Engineer: The target is a tissue inhibitor of metalloproteinase from Chitinophaga sp. CF418, possibly just one domain: MKINIKRFAFIKYTLTTLAFFLIKANAMGCDCVMYPVKHYVKQSKNIIVARVTEVVPLDSQLYTDNWRIVVEVTKVFKGNIKVKEQLIFIKNSNCGPRFTKNDEYLLFCYRKKRKYHVYDCSYSDRVSSDIIEKIEDELKDS

The starting design is a 71-residue minibinder: MILLSKKLKKKGKIYTLRIEKVEKDFFILYNVEKNGEIMRKKQFRITKEIAEELVKNSDEEFIEGIIKMLE

The two are predicted to dock like this:
């Protein structure tokens, strides 16, 4: 155990400050009560896997929630989107995935005015084999 | 970039806490799962300093405390 007096006091103050900050930040963030995956499979116009190729903030605010994201589609579960198609997503919400360039995402999405949007509070997130299996099972049953 | 990804199983639920860096921004992403289904998803922005402290102090007892705080 390598705890000294300065570190112990720092941890004490940090925990108190952390608790206060997290409670405030949590109240200002995105909070989704989720339905079963079948609900989102039925609701969504398009369900795809795509790799992010560009991530561009749409304004100069320090903490912007407005992003232009370009993706390349790698798999299609539902909808009329084609594999290898490039899609432009507009994100102006504090919900949904936080997009990182070169990473793959599962996207429940719709098109509006030639741009794509992720359904808020959907199962959209970084790719997970468990969720994909559930989506495939649900699509077989319909 | 994923800076931290922890799972905690408690009382039949699986809690996932992720910390991600996107450009200059840092986020907590928090899930609660039961019976293979996601019941709740939360996310919010945090400062770089808070993200660093969470990564530094990421043992199970500390993460459990954070999860209780976010419930």
């Amino acid at each position: 155990m390598k705890i000294n007096i300065k570190r112990f006091a720092f941890i004490k103050y940090t925990l108190t400050t952390l608790a206060f900050f997290l409670i405030k930040a949590n109240a200002m963030g995105c909070d989704c009560v989720m339905y079963p995956v079948k609900h989102y499979v039925k609701q969504s116009k398009n369900i795809i896997v795509a790799r992010v190729t560009e991530v561009v903030p749409l304004d100069s605010q320090l903490y912007t929630d407005n992003w232009r994201i370009v993706v390349e589609v790698t798999k299609v579960f539902k909808g009329n989107i084609k594999v290898k198609e490039q899609l432009i997503f507009i994100k102006n919400s504090n919900c949904g995935p936080r997009f990182t360039k070169n990473d793959e995402y599962l996207l429940f999405c719709y098109r509006k005015k030639r741009k794509y949007h992720v359904y808020d509070c959907s199962y959209s997130d970084r790719v997970s084999s468990d969720i994909i299996e559930k989506i495939e099972d649900e699509l077989k049953d319909s | 970039m994923i800076l931290l990804s922890k799972k905690l199983k408690k009382k039949g639920k699986i809690y996932t806490l992720r910390i991600e860096k996107v450009e200059k921004d840092f986020f907590i992403l928090y899930n609660v799962e039961k019976n293979g289904e996601i019941m709740r998803k939360k996310q919010f922005r945090i400062t770089k300093e808070i993200a660093e402290e969470l990564v530094k102090n990421s043992d199970e007892e500390f993460i459990e405390g954070i999860i209780k705080m976010l419930e």

Where does it sit?

Analyst: Its fourth strand pairs with the target's Cys30–Met34 stretch, its helices cover the target helix around Leu18 and Leu22, and its other strands face target loops carrying Arg98 and Arg126. All structures and outcomes here are computed and would need experimental confirmation.

Engineer: In the binder's sheet, Glu20 forms a salt bridge with target Arg126, Asp25 grazes target Tyr63 and Trp67, and Phe44 rests on target Leu22, Ala25 and Asn26. Would you expect E20D/D25L/F44Y to loosen the hold?

Analyst: Yes, the predicted hold loosens. Asp20 keeps the bridge, Leu25 packs against Tyr63 and Trp67, and Tyr44 hydrogen-bonds to Asn26 but leaves Leu22. Losing that hydrophobic contact may hurt, though the edits aren't separated.

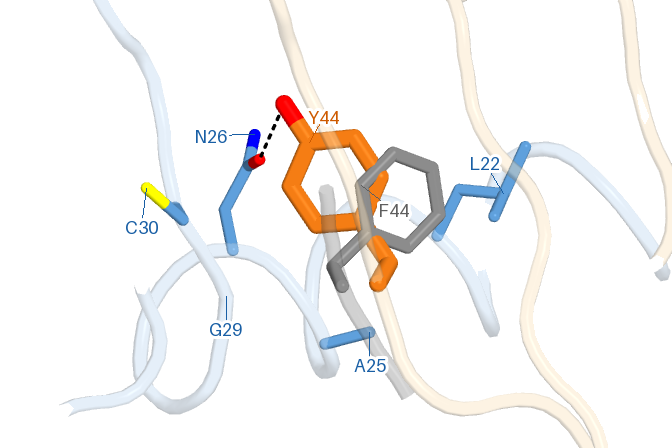
F44Y near target Leu22 and Asn26, with the old side chain gray, the new one orange and target residues blue. Each close-up shows one of several predicted models, with close polar atoms joined by dashes; the text counts only contacts that most of the models share.

Engineer: Gln43, on the pairing strand, touches target Cys95 and hydrogen-bonds to Gly96 and Arg98. Helix residues Ile50 and Ile66 cover target Leu18, Phe21 and Leu22. True or false: Q43L/I50E/I66F weakens binding.

Analyst: True, it is predicted to be far weaker, and the binder shifts. Leu43 retains only backbone pairing, Glu50 bridges to target Lys24, and Phe66 moves onto Leu18 and Phe21. Stripping out glutamine's hydrogen bonds and charging a hydrophobic patch are both plausible costs.

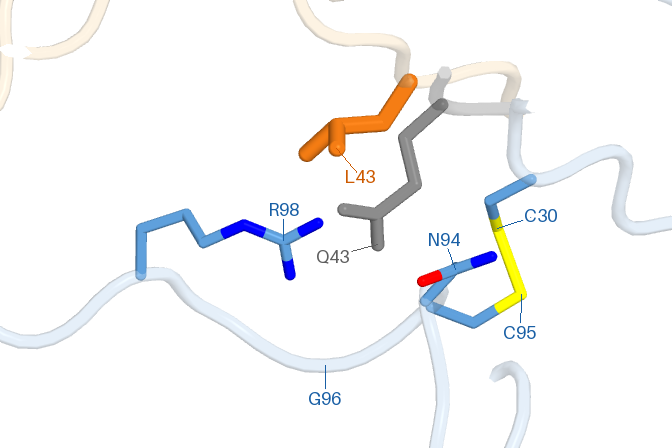
Q43L beside target Cys95, Gly96 and Arg98.

Engineer: Strand residue Arg40 bridges to target Asp31, loop residue Thr47 touches target Phe21, and helix residue Met69 touches target Ala19. Can you tell me whether R40I/T47F/M69W makes a weaker binder?

Analyst: Yes, a much weaker one in the model. Ile40 trades its bridge for target Val33, Phe47 finds little to touch, and Trp69 moves to target Phe20 and Ile23. Binder Phe44 loses Leu22, so the added bulk may disturb the helix contacts.

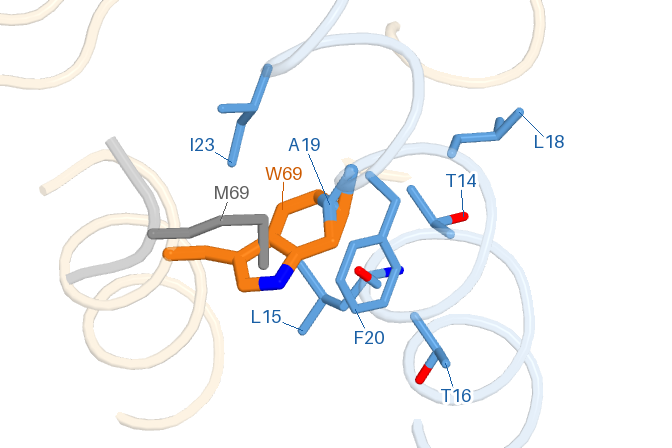
M69W near target Ala19, Phe20 and Ile23.

Engineer: Suppose the working design acquires E20D alone, shortening the partner of target Arg126. Which way does binding move?

Analyst: Downward, by prediction. Asp20 makes no steady target contact here. It kept the bridge in the earlier combination, so the shorter side chain probably reaches Arg126 less reliably.

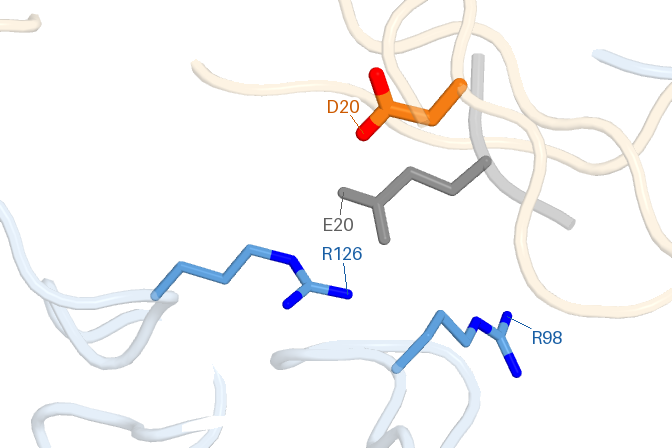
E20D near target Arg98 and Arg126.

Engineer: On the pairing strand, Glu37 hydrogen-bonds to target Val37 and Tyr123, Arg40 bridges to Asp31, and Lys41 bonds to the target backbone at Ser122 and Ser124. Does E37T/R40Y/K41Q strengthen the hold?

Analyst: No, computed binding gets far weaker. Thr37 merely touches target Pro36, Tyr40 replaces the bridge with a hydrogen bond and packing, and Gln41 loses both serines. The combined loss of polar anchors probably explains it.

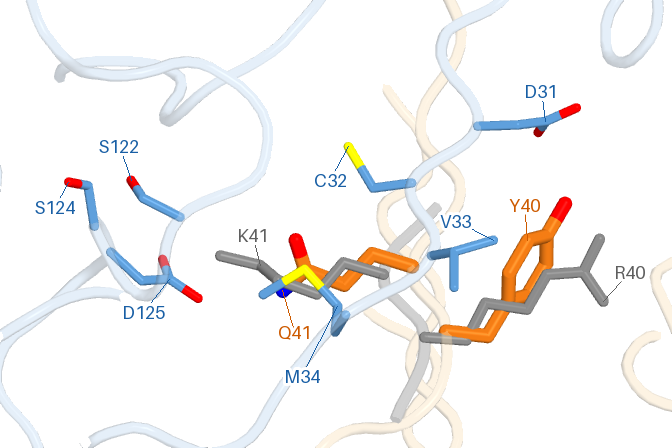
K41Q and R40Y near target Asp31, Ser122 and Ser124.

Engineer: Ile50, in the first helix, lies on target Leu18 and Phe21. What is your estimate for I50V?

Analyst: It preserves binding, by this estimate. Valine touches both residues, so a slightly smaller hydrophobic group seems sufficient. The working design keeps isoleucine.

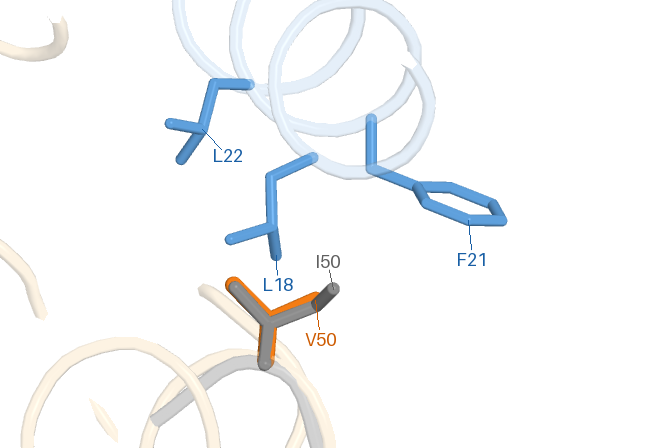
I50V against target Leu18 and Phe21.

Engineer: Loop residues Glu23 and Thr47 touch target Trp67 and Phe21 respectively, and Glu37 bonds to target Val37 and Tyr123. Would you expect E23Y/E37D/T47S to loosen the hold?

Analyst: No, it is predicted to tighten it, and this becomes the working design. Tyr23 packs against target Pro57 and Trp67, Asp37 exchanges Tyr123 for a salt bridge with target Lys134, and Ser47 lets go of Phe21. A ring suits proline and tryptophan surfaces, but no edit can claim the gain alone.

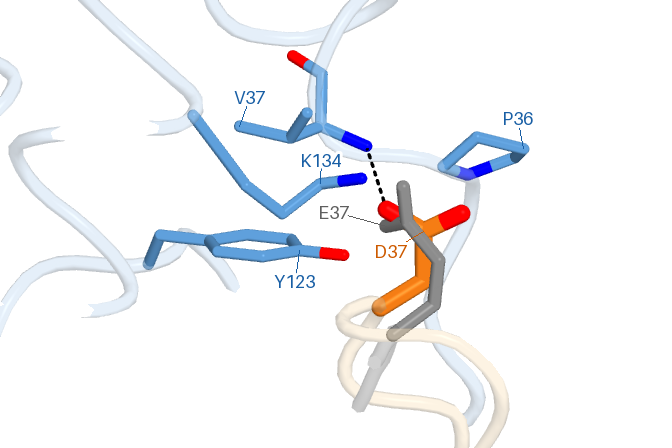
E37D near target Val37, Tyr123 and Lys134.

Engineer: Third-strand Phe27 lies against target Arg98, Asp37 bridges to Lys134, and loop residue Ile46 brushes target Leu22. True or false: F27N/D37E/I46L weakens binding.

Analyst: True, the model makes it weaker. Asn27 still touches Arg98, Glu37 keeps the bridge and regains Tyr123, and Leu46 remains peripheral. Binder Met1 and Gln43 lose hydrogen bonds to target Thr100 and Arg98, so removing the ring may unsettle that loop.

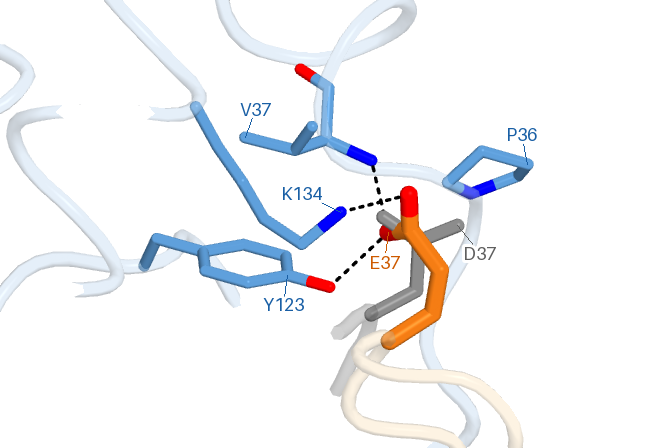
D37E near target Tyr123 and Lys134.

Engineer: Lys41 pairs with target Cys32, touches Met34 and reaches Ser122 and Ser124. I wonder whether K41S makes a weaker binder.

Analyst: Yes, weaker in the prediction. Ser41 keeps Cys32 and Met34 but, like glutamine, misses both serines. Lysine's long, amine-tipped side chain seems needed to reach their backbone oxygens.

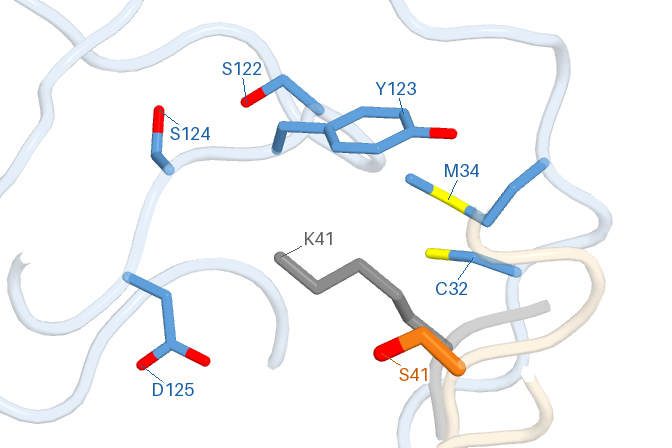
K41S near target Met34, Ser122 and Ser124.

Engineer: Tyr23 covers target Pro57 and Trp67, Asp37 bridges to Lys134, and Met39 pairs through its backbone with target Met34. Where would Y23K/D37E/M39L move binding?

Analyst: Downward, according to the model. Lys23 loses Pro57, Glu37 swaps Lys134 for Tyr123, and Leu39 maintains the pairing. Either loss could contribute.

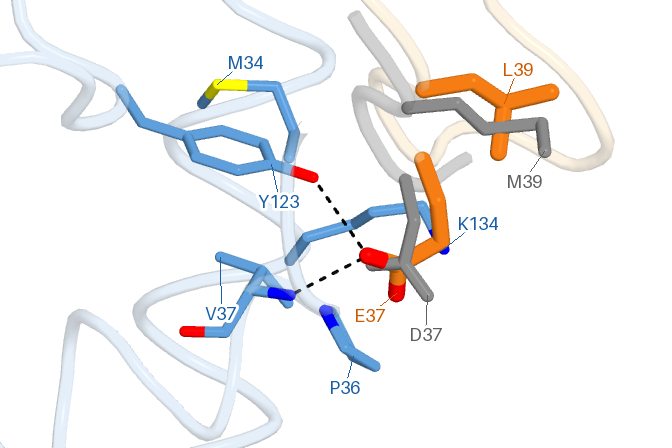
D37E and M39L near target Met34, Tyr123 and Lys134.

Engineer: Met1 begins the first strand, with a backbone hydrogen bond to target Thr100. Does M1N strengthen the hold?

Analyst: No, predicted binding falls sharply. Asn1 loses that bond, the binder repositions, and its Phe27 leaves target Arg98. Methionine may help seat this edge, although a backbone contact doesn't explain the side-chain preference.

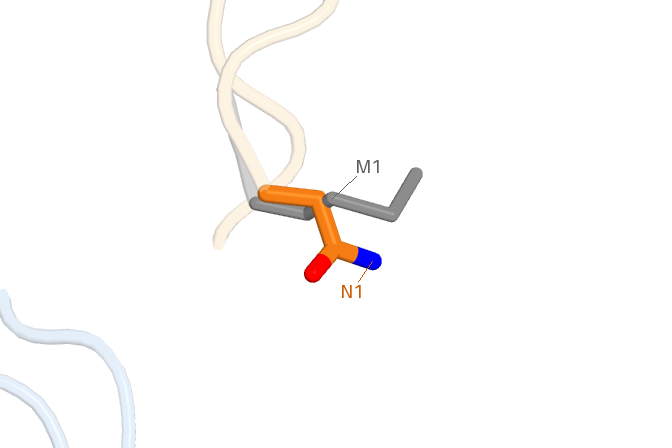
M1N, with no target residue close enough to be drawn.

Engineer: Leu54, in the first helix, packs against target Leu18 and Leu22. What is your estimate for L54I?

Analyst: Estimated binding is preserved, and leucine stays. Ile54 only skims those residues, while binder Ile66 and Met69 pick up target Leu15, perhaps compensating.

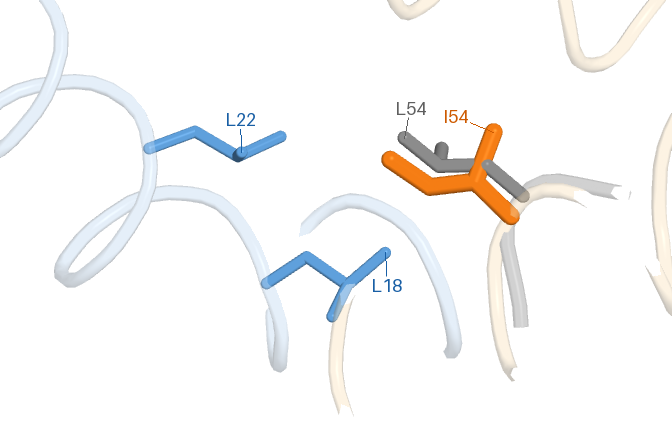
L54I near target Leu18 and Leu22.

Engineer: First-strand Ile2 rests on target Arg126. Would you expect I2L to loosen the hold?

Analyst: No, the modelled hold tightens, so Leu2 joins the working design. It hardly contacts the target itself, but binder Glu20 and Leu29 now pack against Arg98, and binder Arg45 no longer sits close to that like charge. The benefit is probably indirect, through how the sheet settles.

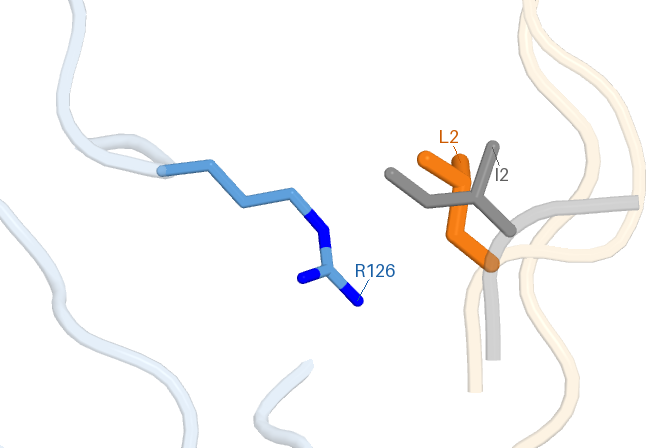
I2L near target Arg126.

Engineer: Phe27 lies against target Arg98. True or false: F27Y weakens binding.

Analyst: False; predicted binding barely shifts. Tyr27 keeps the packing and adds a hydrogen bond to Arg98, with no evident benefit. Phenylalanine stays.

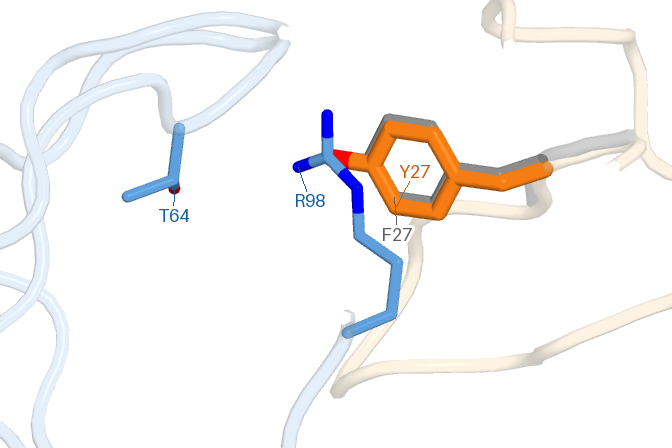
F27Y near target Thr64 and Arg98.

Engineer: Can you tell me whether F27H, at that same Arg98 contact, makes a weaker binder?

Analyst: Not weaker, just about equivalent in the model, so it isn't adopted. His27 also packs against Arg98, suggesting that a smaller, more polar ring can serve.

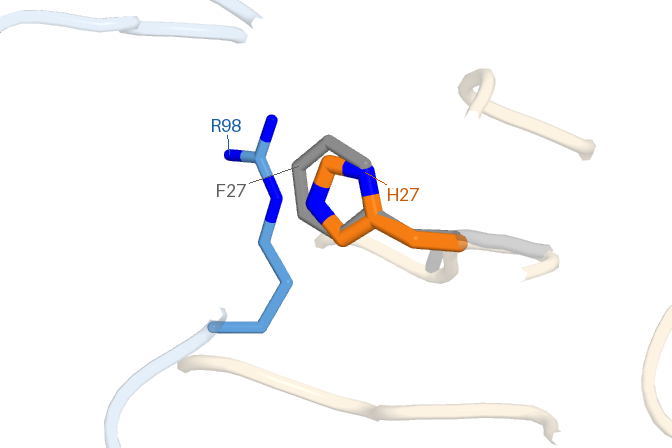
F27H against target Arg98.

Engineer: Third-strand Leu29 touches target Arg98, Gln43 bonds to Gly96 and Arg98, and Leu70, in the second helix, grazes target Asn26. Where would L29F/Q43D/L70R move binding?

Analyst: Far downward, by prediction, with the binder displaced. Phe29 retains Arg98, Asp43 bridges to it but loses target Cys95 and Gly96, and Arg70 approaches target Lys24. Those losses and the charge repulsion may outweigh the new bridge.

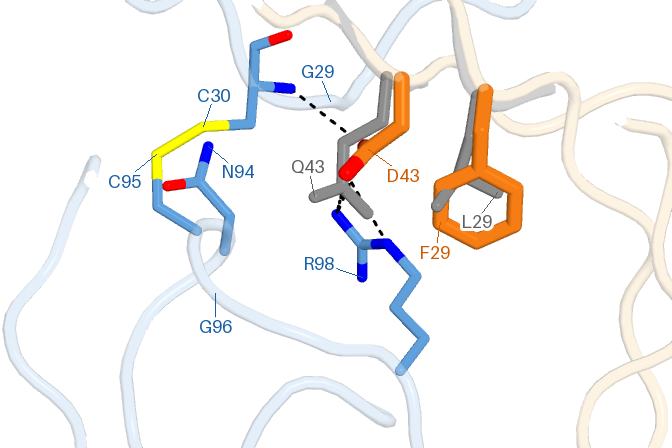
Q43D and L29F near target Cys95, Gly96 and Arg98.

Engineer: Second-strand Val22 touches target Trp67 and Arg98. In the helices, Leu54 now only brushes target Leu18, and Glu61 has no steady contact. Does V22H/L54Y/E61L strengthen the hold?

Analyst: No, computed binding is much weaker and the binder moves. His22 hydrogen-bonds to Arg98 and target Thr100 but leaves Trp67, Tyr54 reaches target Ala19, and Leu61 stays out of contact. Larger side chains at 22 and 54 may spoil the fit.

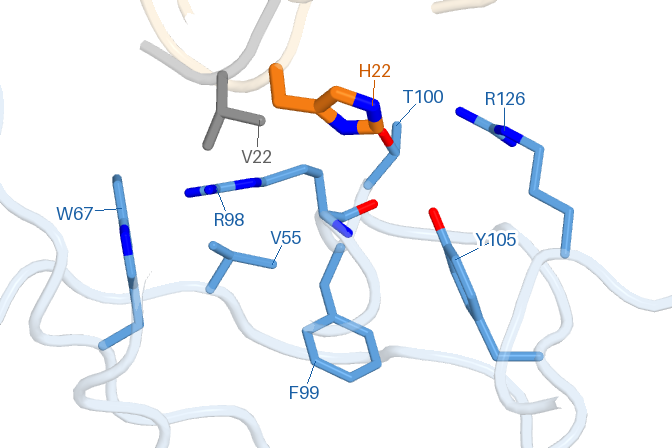
V22H among target Trp67, Arg98 and Thr100.

Engineer: Back at Phe27, against target Arg98, what is your estimate for F27L?

Analyst: It weakens binding greatly, by this estimate. Leu27 still touches Arg98, but binder Met1, Glu20 and Val22 lose target Thr100, Arg98 and Trp67 respectively. Considering tyrosine, histidine and asparagine too, I infer that a flat aromatic ring suits arginine's planar tip and steadies the neighboring contacts.

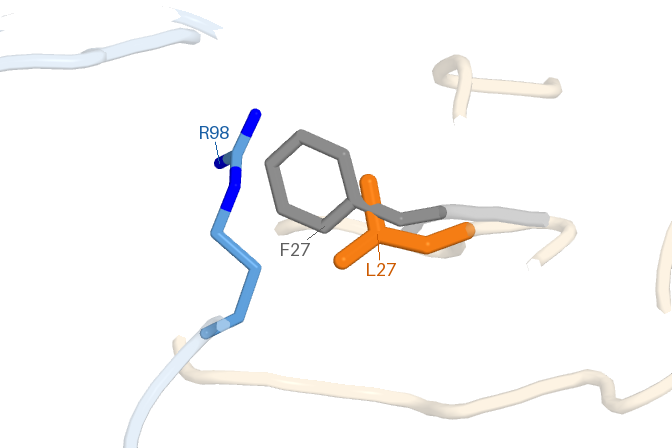
F27L beside target Arg98.

Engineer: Leu29 touches target Arg98, Asp37 bridges to Lys134, and Phe44 covers target Leu22, Ala25 and Asn26. Would you expect L29K/D37E/F44Y to loosen the hold?

Analyst: Yes, the predicted hold loosens greatly. Lys29 leaves Arg98 for target Asp125, Glu37 exchanges Lys134 for Tyr123, and Tyr44 keeps Leu22 but loses Ala25 and Asn26. Disrupted packing around Arg98 is one possible cause among these changes.

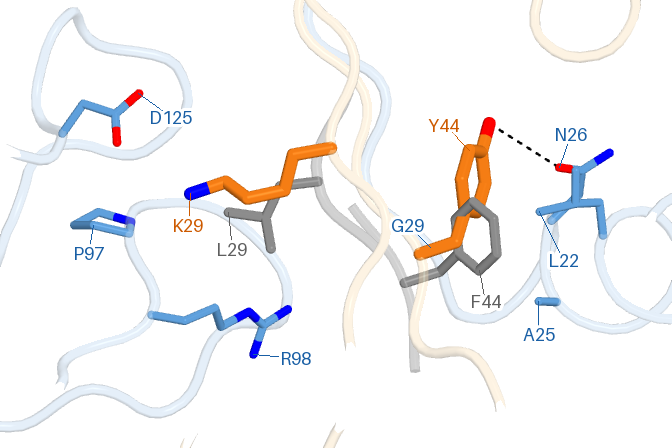
F44Y and L29K near target Leu22, Asn26, Arg98 and Asp125.

Engineer: Which design is best overall?

Analyst: The one carrying I2L/E23Y/E37D/T47S, predicted to bind far better than the start, with a confidently modelled interface: MLLLSKKLKKKGKIYTLRIEKVYKDFFILYNVEKNGDIMRKKQFRISKEIAEELVKNSDEEFIEGIIKMLE

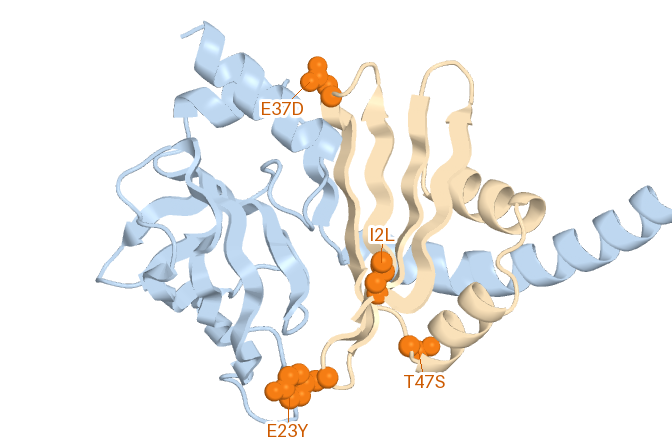
The final complex, with the target pale blue, the binder pale orange and changed side chains as orange spheres.

Engineer: What does this target want from a binder?

Analyst: The predictions favor a strand paired with target Cys30–Met34, with binder Lys41 reaching target Ser122 and Ser124. Around target Arg98 they favor an aromatic ring at binder position 27, supported by Met1 and Leu2, while Glu20 reaches target Arg126. Binder Tyr23, Asp37, Arg40 and Gln43 also look useful, though that evidence comes from combined edits. The target helix appears to suit hydrophobic partners such as binder Phe44, Ile50, Phe62, Ile66 and Met69, and tolerates conservative swaps at 50 and 54.

The predictions argue against shortening Glu20 or Lys41, putting asparagine at 1, or removing the ring at 27. Less certainly, they disfavor extra bulk or charge against the target helix.